# Fitting a nanobody to the strands and loops of a META domain

The site on this target, a META domain-containing protein from a Microthrixaceae bacterium, posed a mixed chemical problem. Acidic side chains lay among hydrophobic ones on its strands, while a nearby loop offered arginines and backbone groups able to form hydrogen bonds. A binder had to cover nonpolar surface without stranding polar groups away from water.

Target sequence: MQSDPLDATRWALEYLTLDGVSHMVSGRRVPEIAFLDGRVSADDGVNFAEGTYELEKDSFSASVSSTTSLSYPQEALPEHDLFEHLSSAHAAVLHGDFLHLRFGEGDNELVYHYEEEGAPA

Starting nanobody sequence: QVQLQESGGGSVQAGGSLRLSCVASGSISSINKMDWYRQAPGKQRELVAGIFRNGGTIYGDFVKGRFTISRDNAKNTVYLQMDSLKPEDTAVYYCAARIREPFGGRERYWGHGTQVTVSS

Computed backbone of the complex, before any changes:
């Protein structure tokens, strides 16, 4: 039962746009997001969060709560506010192998690339 | 587990070209993206180009068609062809690889960097 194009998919964060300015993700751990059966799981390179999502055409919403409370490094990285951005997301646009989650007001988005699970052995 | 070695940096006059190479070795079966980043003194590290396992590419806005990323899977090597070089391109260029870890997740590994200097 696969009417949701996000269901059973996993994505890696490539960059994010904050008020029209793009920020490349360069931290050691690559943030990922995954969708399964109306549930979403994500990480911001340090902590993990889980919750629910809904997608209707391009209209997207998610409600996530952190499941870990690890300390962030002293150097702030743009992805460290990712869970807040995700919880304020209102649109999801699929464009080739990219997922754009638009959030907040203005020119803001998280841009993920599809991860090919089970690459041929 | 993965080692990245850059080569091909050097000094060149504006308008010139350089070709950077990065060879990956070690436990390389799980590489799903390779990138070039650069960092000039006093500036933030920025993405230059990336190439995904499926061959898709991404470029930083400043590239404007001047650079081309490519790979040779038989040699586990990624290249950055840099044409129409400008003094603003002066930086240390780093190779990076996105690797699937045994216990899930993806980590980014970095090479040592190679200096590119463009004289006016």
């Amino acid at each position: 039962m696969q009417s949701d194009p996000l269901d059973a998919t996993r994505w890696a964060l490539e960059y994010l746009t904050l008020d029209g300015v793009s920020h490349m993700v360069s931290g050691r751990r690559v943030p990922e997001i995954a969708f399964l059966d109306g549930r979403v799981s994500a990480d911001d390179g340090v902590n993990f969060a889980e919750g629910t999502y809904e997608l209707e055409k391009d209209s997207f919403s998610a409600s996530v709560s952190s499941t870990t409370s690890l300390s962030y490094p002293q150097e702030a990285l743009p992805e460290h506010d990712l869970f807040e951005h995700l919880s304020s997301a209102h649109a999801a646009v699929l464009h080739g192998d990219f997922l754009h989650l638009r959030f907040g007001e203005g020119d803001n988005e998280l841009v993920y690339h599809y991860e090919e699970e089970g690459a041929p052995a | 587990q993965v080692q990245l070695q850059e080569s091909g940096g050097g000094s060149v006059q504006a308008g010139g070209s350089l070709r950077l190479s990065c060879v990956a070795s070690g436990s390389i079966s799980s590489i799903n993206k390779m990138d070039w980043y650069r960092q000039a003194p006093g500036k933030q590290r920025e993405l230059v180009a990336g190439i995904f396992r499926n061959g898709g590419t991404i470029y930083g806005d400043f590239v404007k068609g001047r650079f081309t990323i490519s790979r040779d899977n038989a040699k586990n090597t990624v290249y950055l062809q840099m044409d129409s070089l400008k003094p603003e391109d002066t930086a240390v260029y780093y190779c990076a690889a996105r690797i699937r870890e045994p216990f899930g997740g993806r980590e980014r590994y970095w090479g040592h960097g190679t200096q590119v200097t463009v004289s006016s």

Residues are numbered sequentially along each chain, not by an antibody scheme. All structures and outcomes here were predicted by computation, and none was tested in an experiment.

In the starting model, binder Lys33 and Arg98 formed salt bridges with target Glu14, CDR2 lay against target Asp97, Phe98 and His113, and CDR3 followed the target loop from Val25 to Val30. From the binder's framework, Leu47, Tyr37 and Trp110 met target Met24, Val25 and Ser26, respectively. This nanobody was the initial working design, meaning the best so far, on which new mutations were made.

## CDR2 and CDR3 across the site

For the variant with F52Y and R108Y, predicted target affinity was far lower than for the working design. Binder Phe52 had rested against target Glu14, Phe98 and His113, while binder Arg108 had hydrogen-bonded to the target backbone from Val25 to Arg28. The variant could not be placed reliably. Tyrosine cannot reproduce arginine's spread of hydrogen-bond donors, but either mutation could have been responsible.

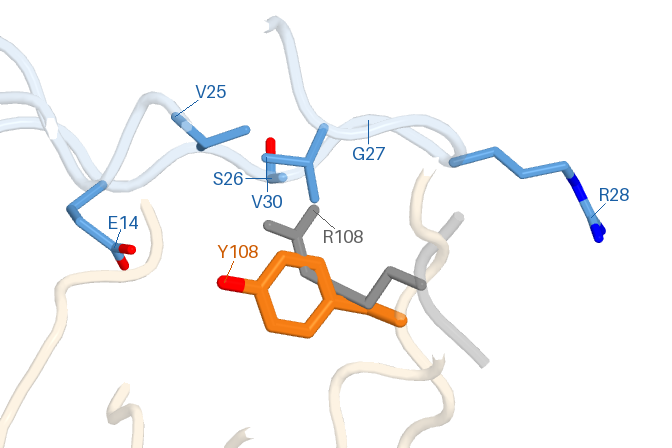
Close-up of R108Y, with the old side chain in gray, the new one in orange, and target Glu14, Val25, Ser26, Gly27, Arg28 and Val30 in blue. Throughout, dashed lines are the polar contacts of just the one model drawn; the discussion ignores those that don't recur across predictions.

The design with N54Y and G105S, modelled in complex with the target, was seemingly a much weaker binder. Binder Asn54 had hydrogen-bonded to target Asp97, whereas binder Gly105 had no lasting partner. No dependable binding geometry emerged. Replacing a compact amide with a bulky ring may have broken that bond, although its effect was not isolated.

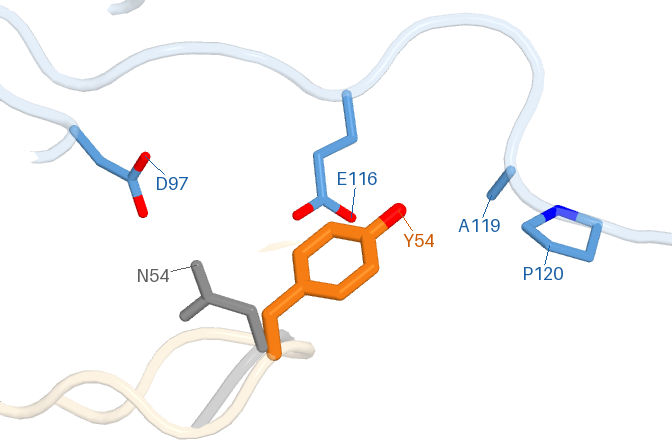
N54Y laid onto the earlier design's pose, with target Asp97, Glu116, Ala119 and Pro120.

The design with F52T and G105R was predicted to bind far less strongly. Its position on the target was uncertain. Threonine is probably too small to cover the surface under binder Phe52, and arginine at binder position 105 added bulk and charge where glycine had allowed flexibility.

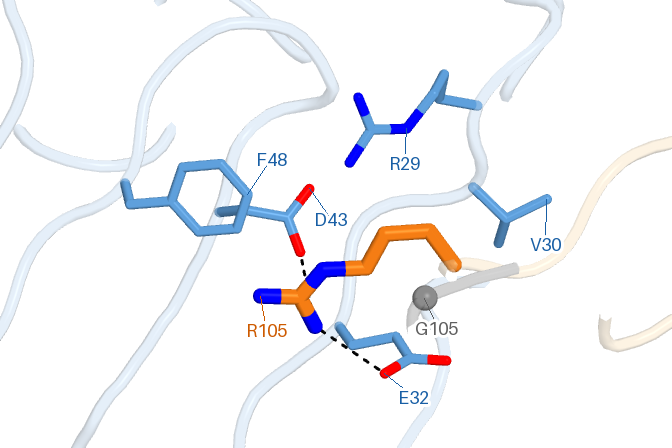
G105R shown with target Arg29, Val30, Glu32, Asp43 and Phe48.

Once G56E was introduced, the predicted interaction with the target weakened. Binder Gly56 had made no persistent contact, and the variant had no trustworthy placement, so contacts did not explain the result. Repulsion from target Asp97 or strain in CDR2 were possibilities.

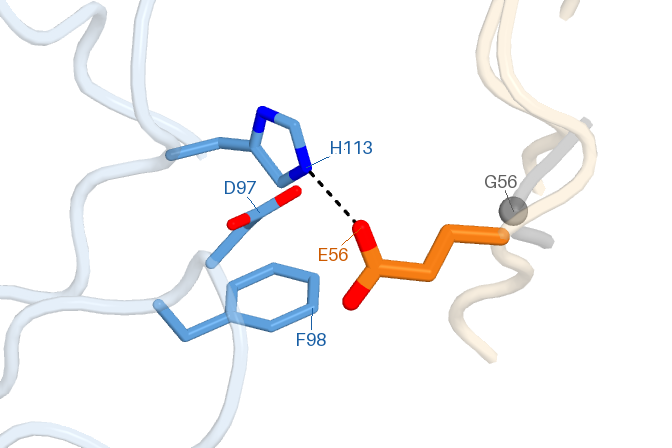
G56E shown with target Asp97, Phe98 and His113.

With E107Q and Y109F, computed affinity fell far below that of the working design. Binder Glu107 had lain against target Arg28 and formed a salt bridge with it, while binder Tyr109 only grazed the same arginine. Losing the negative charge was a plausible cause, but the mutations came together and the new contacts could not be established.

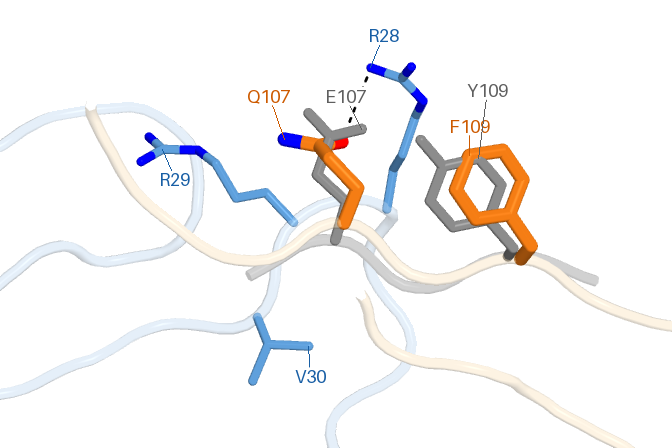
E107Q and Y109F shown with target Arg28, Arg29 and Val30.

Modelled with the target, the design carrying R98Y and G104T appeared to be a much weaker binder. Binder Arg98 had paired with target Glu14 and leaned on target Val30; binder Gly104 had no regular contact. No convincing complex was found. Tyrosine could not keep the salt bridge, and threonine may also have restricted the shape of CDR3.

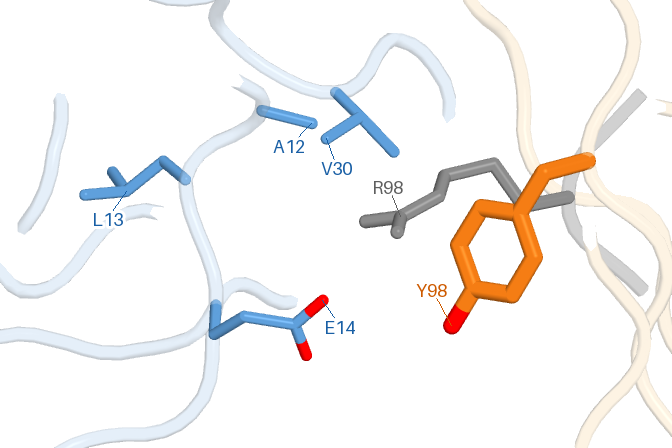
R98Y shown with target Ala12, Leu13, Glu14 and Val30.

## The surface around target Glu14 and Tyr15

The F52L design probably bound far less strongly, according to the prediction. It had no reliable bound arrangement, and here the mutation stood alone. Since leucine is also hydrophobic, the result suggested that the flat ring of binder Phe52 mattered for fitting against target Glu14, Phe98 and His113.

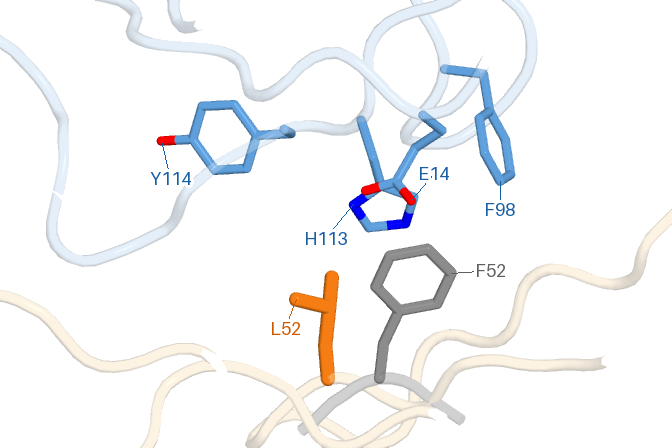
F52L shown with target Glu14, Phe98, His113 and Tyr114.

After I58L and G105S were introduced, the predicted interaction stayed about as strong. Neither original residue had touched the target consistently. Binder Leu58 now brushed target Glu14, Tyr15 and Phe98, and binder Ser105 rested on target Arg29. Binder Asn32 gained a hydrogen bond to target Glu115, while binder Trp110 lost its contact with target Ser26. Gains and losses may have cancelled, and neither mutation was kept. The tolerance of G105S here pointed toward N54Y as the cause of the earlier decline.

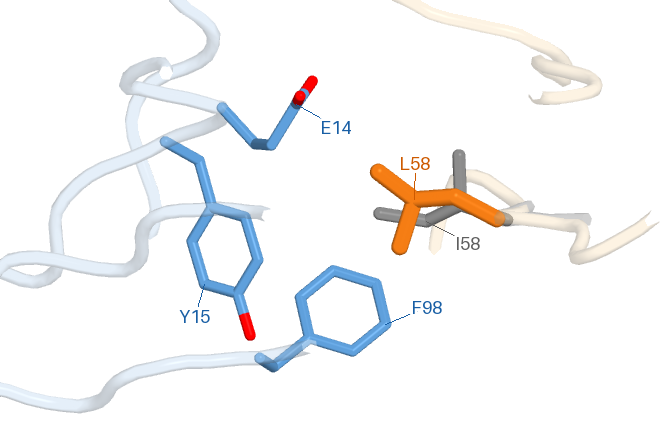
I58L shown with target Glu14, Tyr15 and Phe98.

For the design combining F52L and E107Y, predicted affinity was far lower. It removed both the binder's ring against target Phe98 and its salt bridge to target Arg28, and could not be positioned with confidence. F52L alone had already caused a large drop, so this said little about tyrosine at binder position 107.

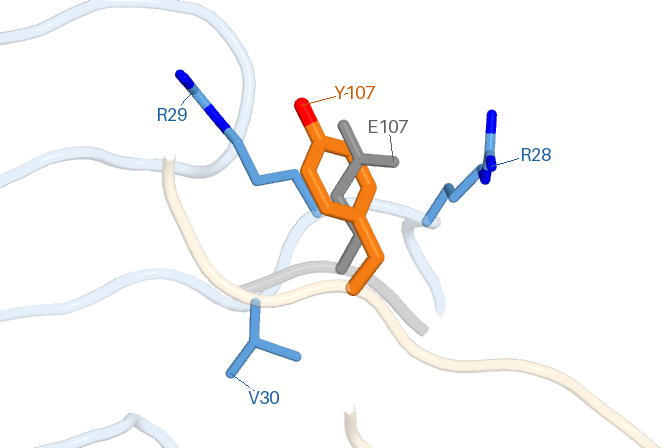
E107Y shown with target Arg28, Arg29 and Val30.

The design with F52L and I58K also looked like a much weaker binder when modelled. Binder Ile58 had no stable contact to lose, and where the lysine lay was unresolved. Any attraction to target Glu14 was apparently insufficient to offset the missing ring.

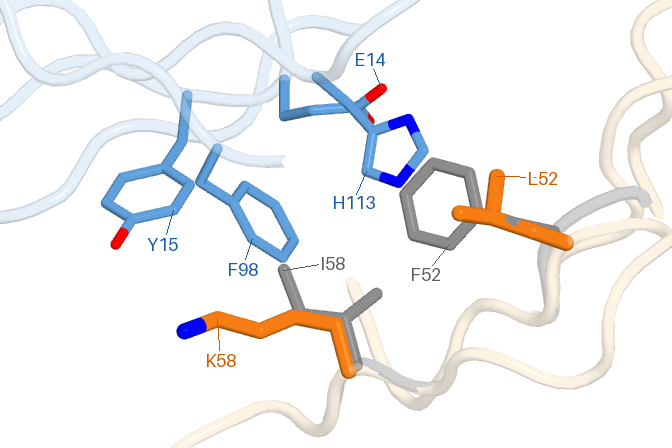
F52L and I58K laid onto the earlier design's pose, with target Glu14, Tyr15, Phe98 and His113.

The I58M design was predicted to bind more strongly. Unlike isoleucine, binder Met58 settled against target Tyr15, although binder Tyr37 lost its hydrogen bond to the backbone of target Val25. Methionine is flexible, unbranched and uncharged, and may have reached an aromatic surface that leucine only skimmed. This became the working design.

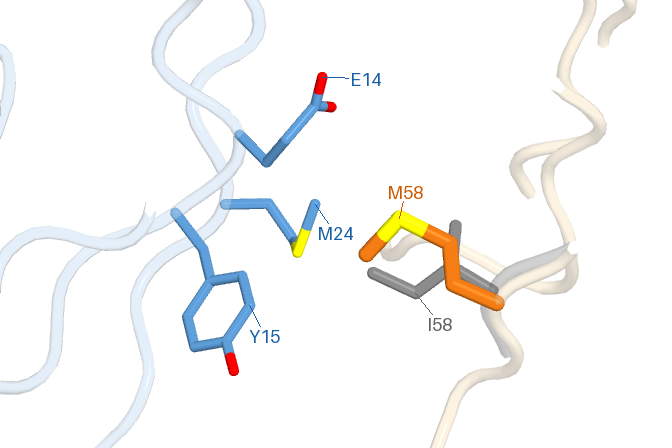
I58M shown with target Glu14, Tyr15 and Met24.

## The target's arginine loop and acidic tail

Once R106K and E107Y were added, the predicted interaction strengthened. In the working design, binder Arg106 had formed salt bridges with target Glu32, Glu115 and Glu117, but sat near the like charge of target Arg10. Lysine kept the bridge to Glu115, along with the packing and backbone hydrogen bond to target Val30, and avoided Arg10. Binder Tyr107 exchanged a salt bridge to target Arg28 for packing across target Arg28 and Arg29.

Elsewhere, binder Met58 reached target Glu14, and binder Arg100 paired with target Glu32 while itself approaching Arg10. Broader packing may therefore have mattered more than relief of repulsion, though neither mutation could be credited alone. Both were carried forward.

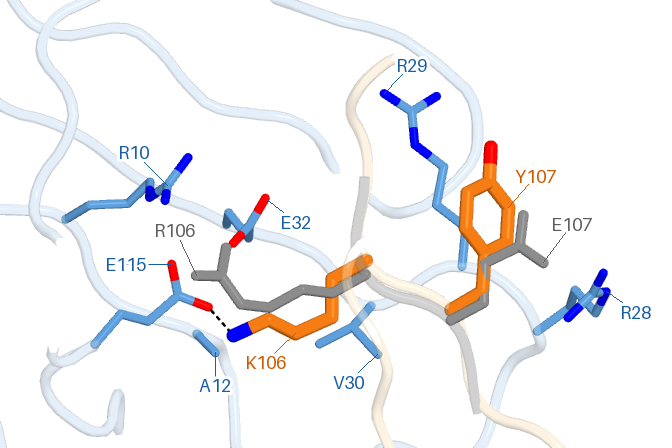
R106K and E107Y shown with target Arg10, Arg28, Arg29, Val30, Glu32 and Glu115.

With F52Y and N54Y, computed affinity was far below that of the new working design. The nanobody shifted on the target. Binder Tyr52 lay against target Glu116 instead of Glu14, Phe98 and His113, and binder Tyr54 met target Ala119 in place of the hydrogen bond to Asp97. Packing was also lost between binder Met58 and target Glu14, and between binder Arg108 and target Ser26. The enlarged side chains may not have fitted the original site together.

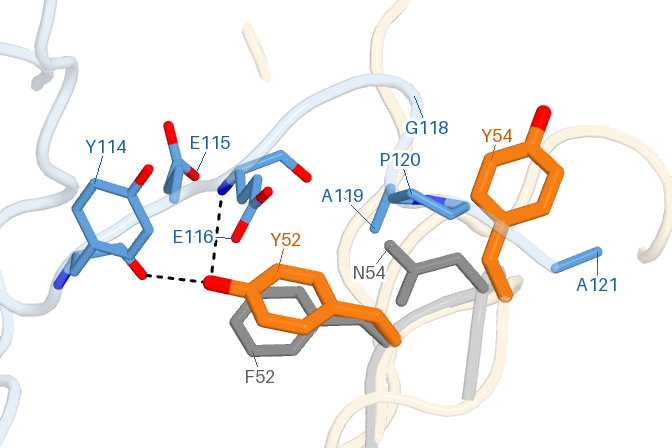
F52Y and N54Y, with the old binder laid onto the new pose, beside target Tyr114, Glu115, Glu116, Ala119 and Pro120.

The design with K106L and Y107I, modelled on the target, was seemingly a far stronger binder. Binder Leu106 gave up the salt bridge to target Glu115, kept the backbone hydrogen bond to target Val30, and nestled against Val30 and Glu32. Binder Ile107 covered target Arg28 and Arg29, as tyrosine had. Binder Arg108 gained packing against target Arg28 and Val30, while binder Met58 lost touch with target Glu14.

Charged side chains have nonpolar stems, and compact hydrophobic residues may have fitted these more snugly. The gain belonged to the pair, and both mutations entered the working design.

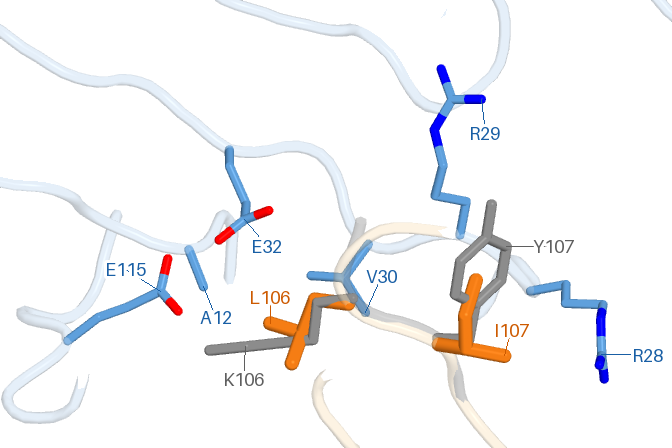
K106L and Y107I shown with target Ala12, Arg28, Arg29, Val30, Glu32 and Glu115.

## Target Phe98, His113 and the neighbouring loops

The design with F52Q and R108L was expected to bind far less strongly. Binder Gln52 hydrogen-bonded to target Glu14 and still touched His113, but no longer covered Phe98. Binder Leu108 retained contact with target Ser26 and the backbone bond to Arg28, yet lost the hydrogen bonds to Val25, Ser26 and Gly27 and the packing against Arg28 and Val30. New contacts from binder Tyr37 to target Met24 and from binder Arg98 to the backbone of target Leu13 evidently did not compensate.

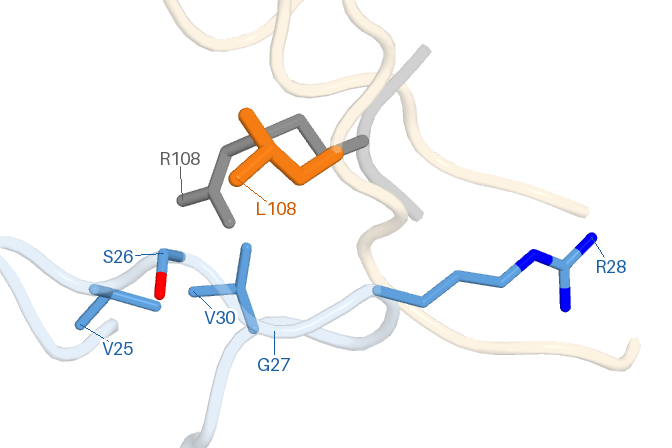
R108L shown with target Val25, Ser26, Gly27, Arg28 and Val30.

Once S30L and F52I were introduced, the predicted interaction weakened greatly. Binder position 30 only grazed target Glu117 with either side chain. Binder Ile52 kept contact with target His113 but lost Glu14 and Phe98, and the hydrogen bond from binder Asn54 to target Asp97 disappeared. These losses made F52I the likelier cause, although it was not tested alone.

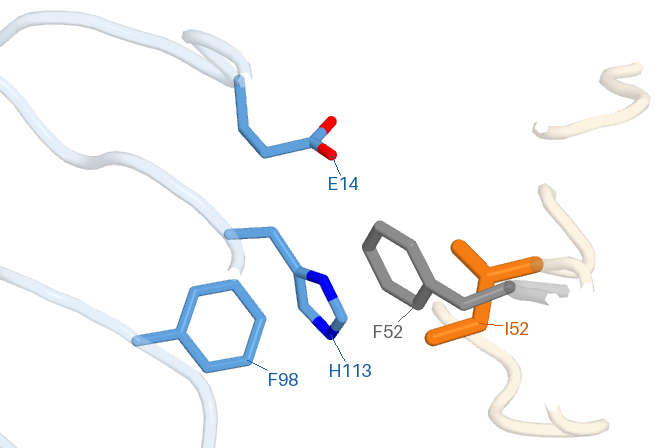
F52I shown with target Glu14, Phe98 and His113.

## The whole interface

The best design overall carried I58M, R106L and E107I relative to the start. It was predicted to bind far better than the starting nanobody, and its interface was modelled with confidence.

Final sequence: QVQLQESGGGSVQAGGSLRLSCVASGSISSINKMDWYRQAPGKQRELVAGIFRNGGTMYGDFVKGRFTISRDNAKNTVYLQMDSLKPEDTAVYYCAARIREPFGGLIRYWGHGTQVTVSS

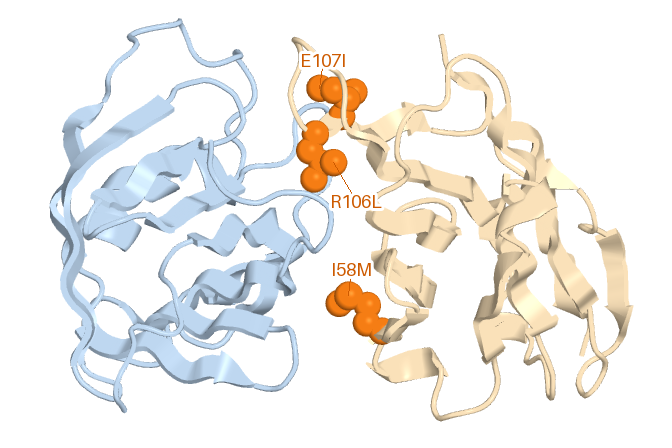
The whole final complex, with the target in pale blue, the binder in pale orange, and side chains that differ from the start as orange spheres.

The predictions favored phenylalanine at binder position 52, against target Glu14, Phe98 and His113. Every design that replaced it fared far worse, even with tyrosine, although only leucine was tested alone. They also favored keeping binder Asn54 as a small polar partner for target Asp97, binder Arg98 as a positive charge beside target Glu14, and binder Arg108 as a hydrogen-bond donor to the target loop's backbone. That evidence came from paired mutations. Binder Lys33 and Leu47 kept their contacts but were never varied.

At binder positions 106 and 107, the predictions favored compact hydrophobic side chains against target Arg28, Arg29, Val30 and Glu32, with binder Arg100 supplying salt bridges to target Glu32 and Glu115. Methionine was preferred at binder position 58, though its contact with target Tyr15 was not a steady feature of the final model. The changes to avoid, by these predictions, were glutamate at binder position 56, a bulky ring at 54, removal of the arginines at 98 and 108, and above all replacement of the phenylalanine at 52.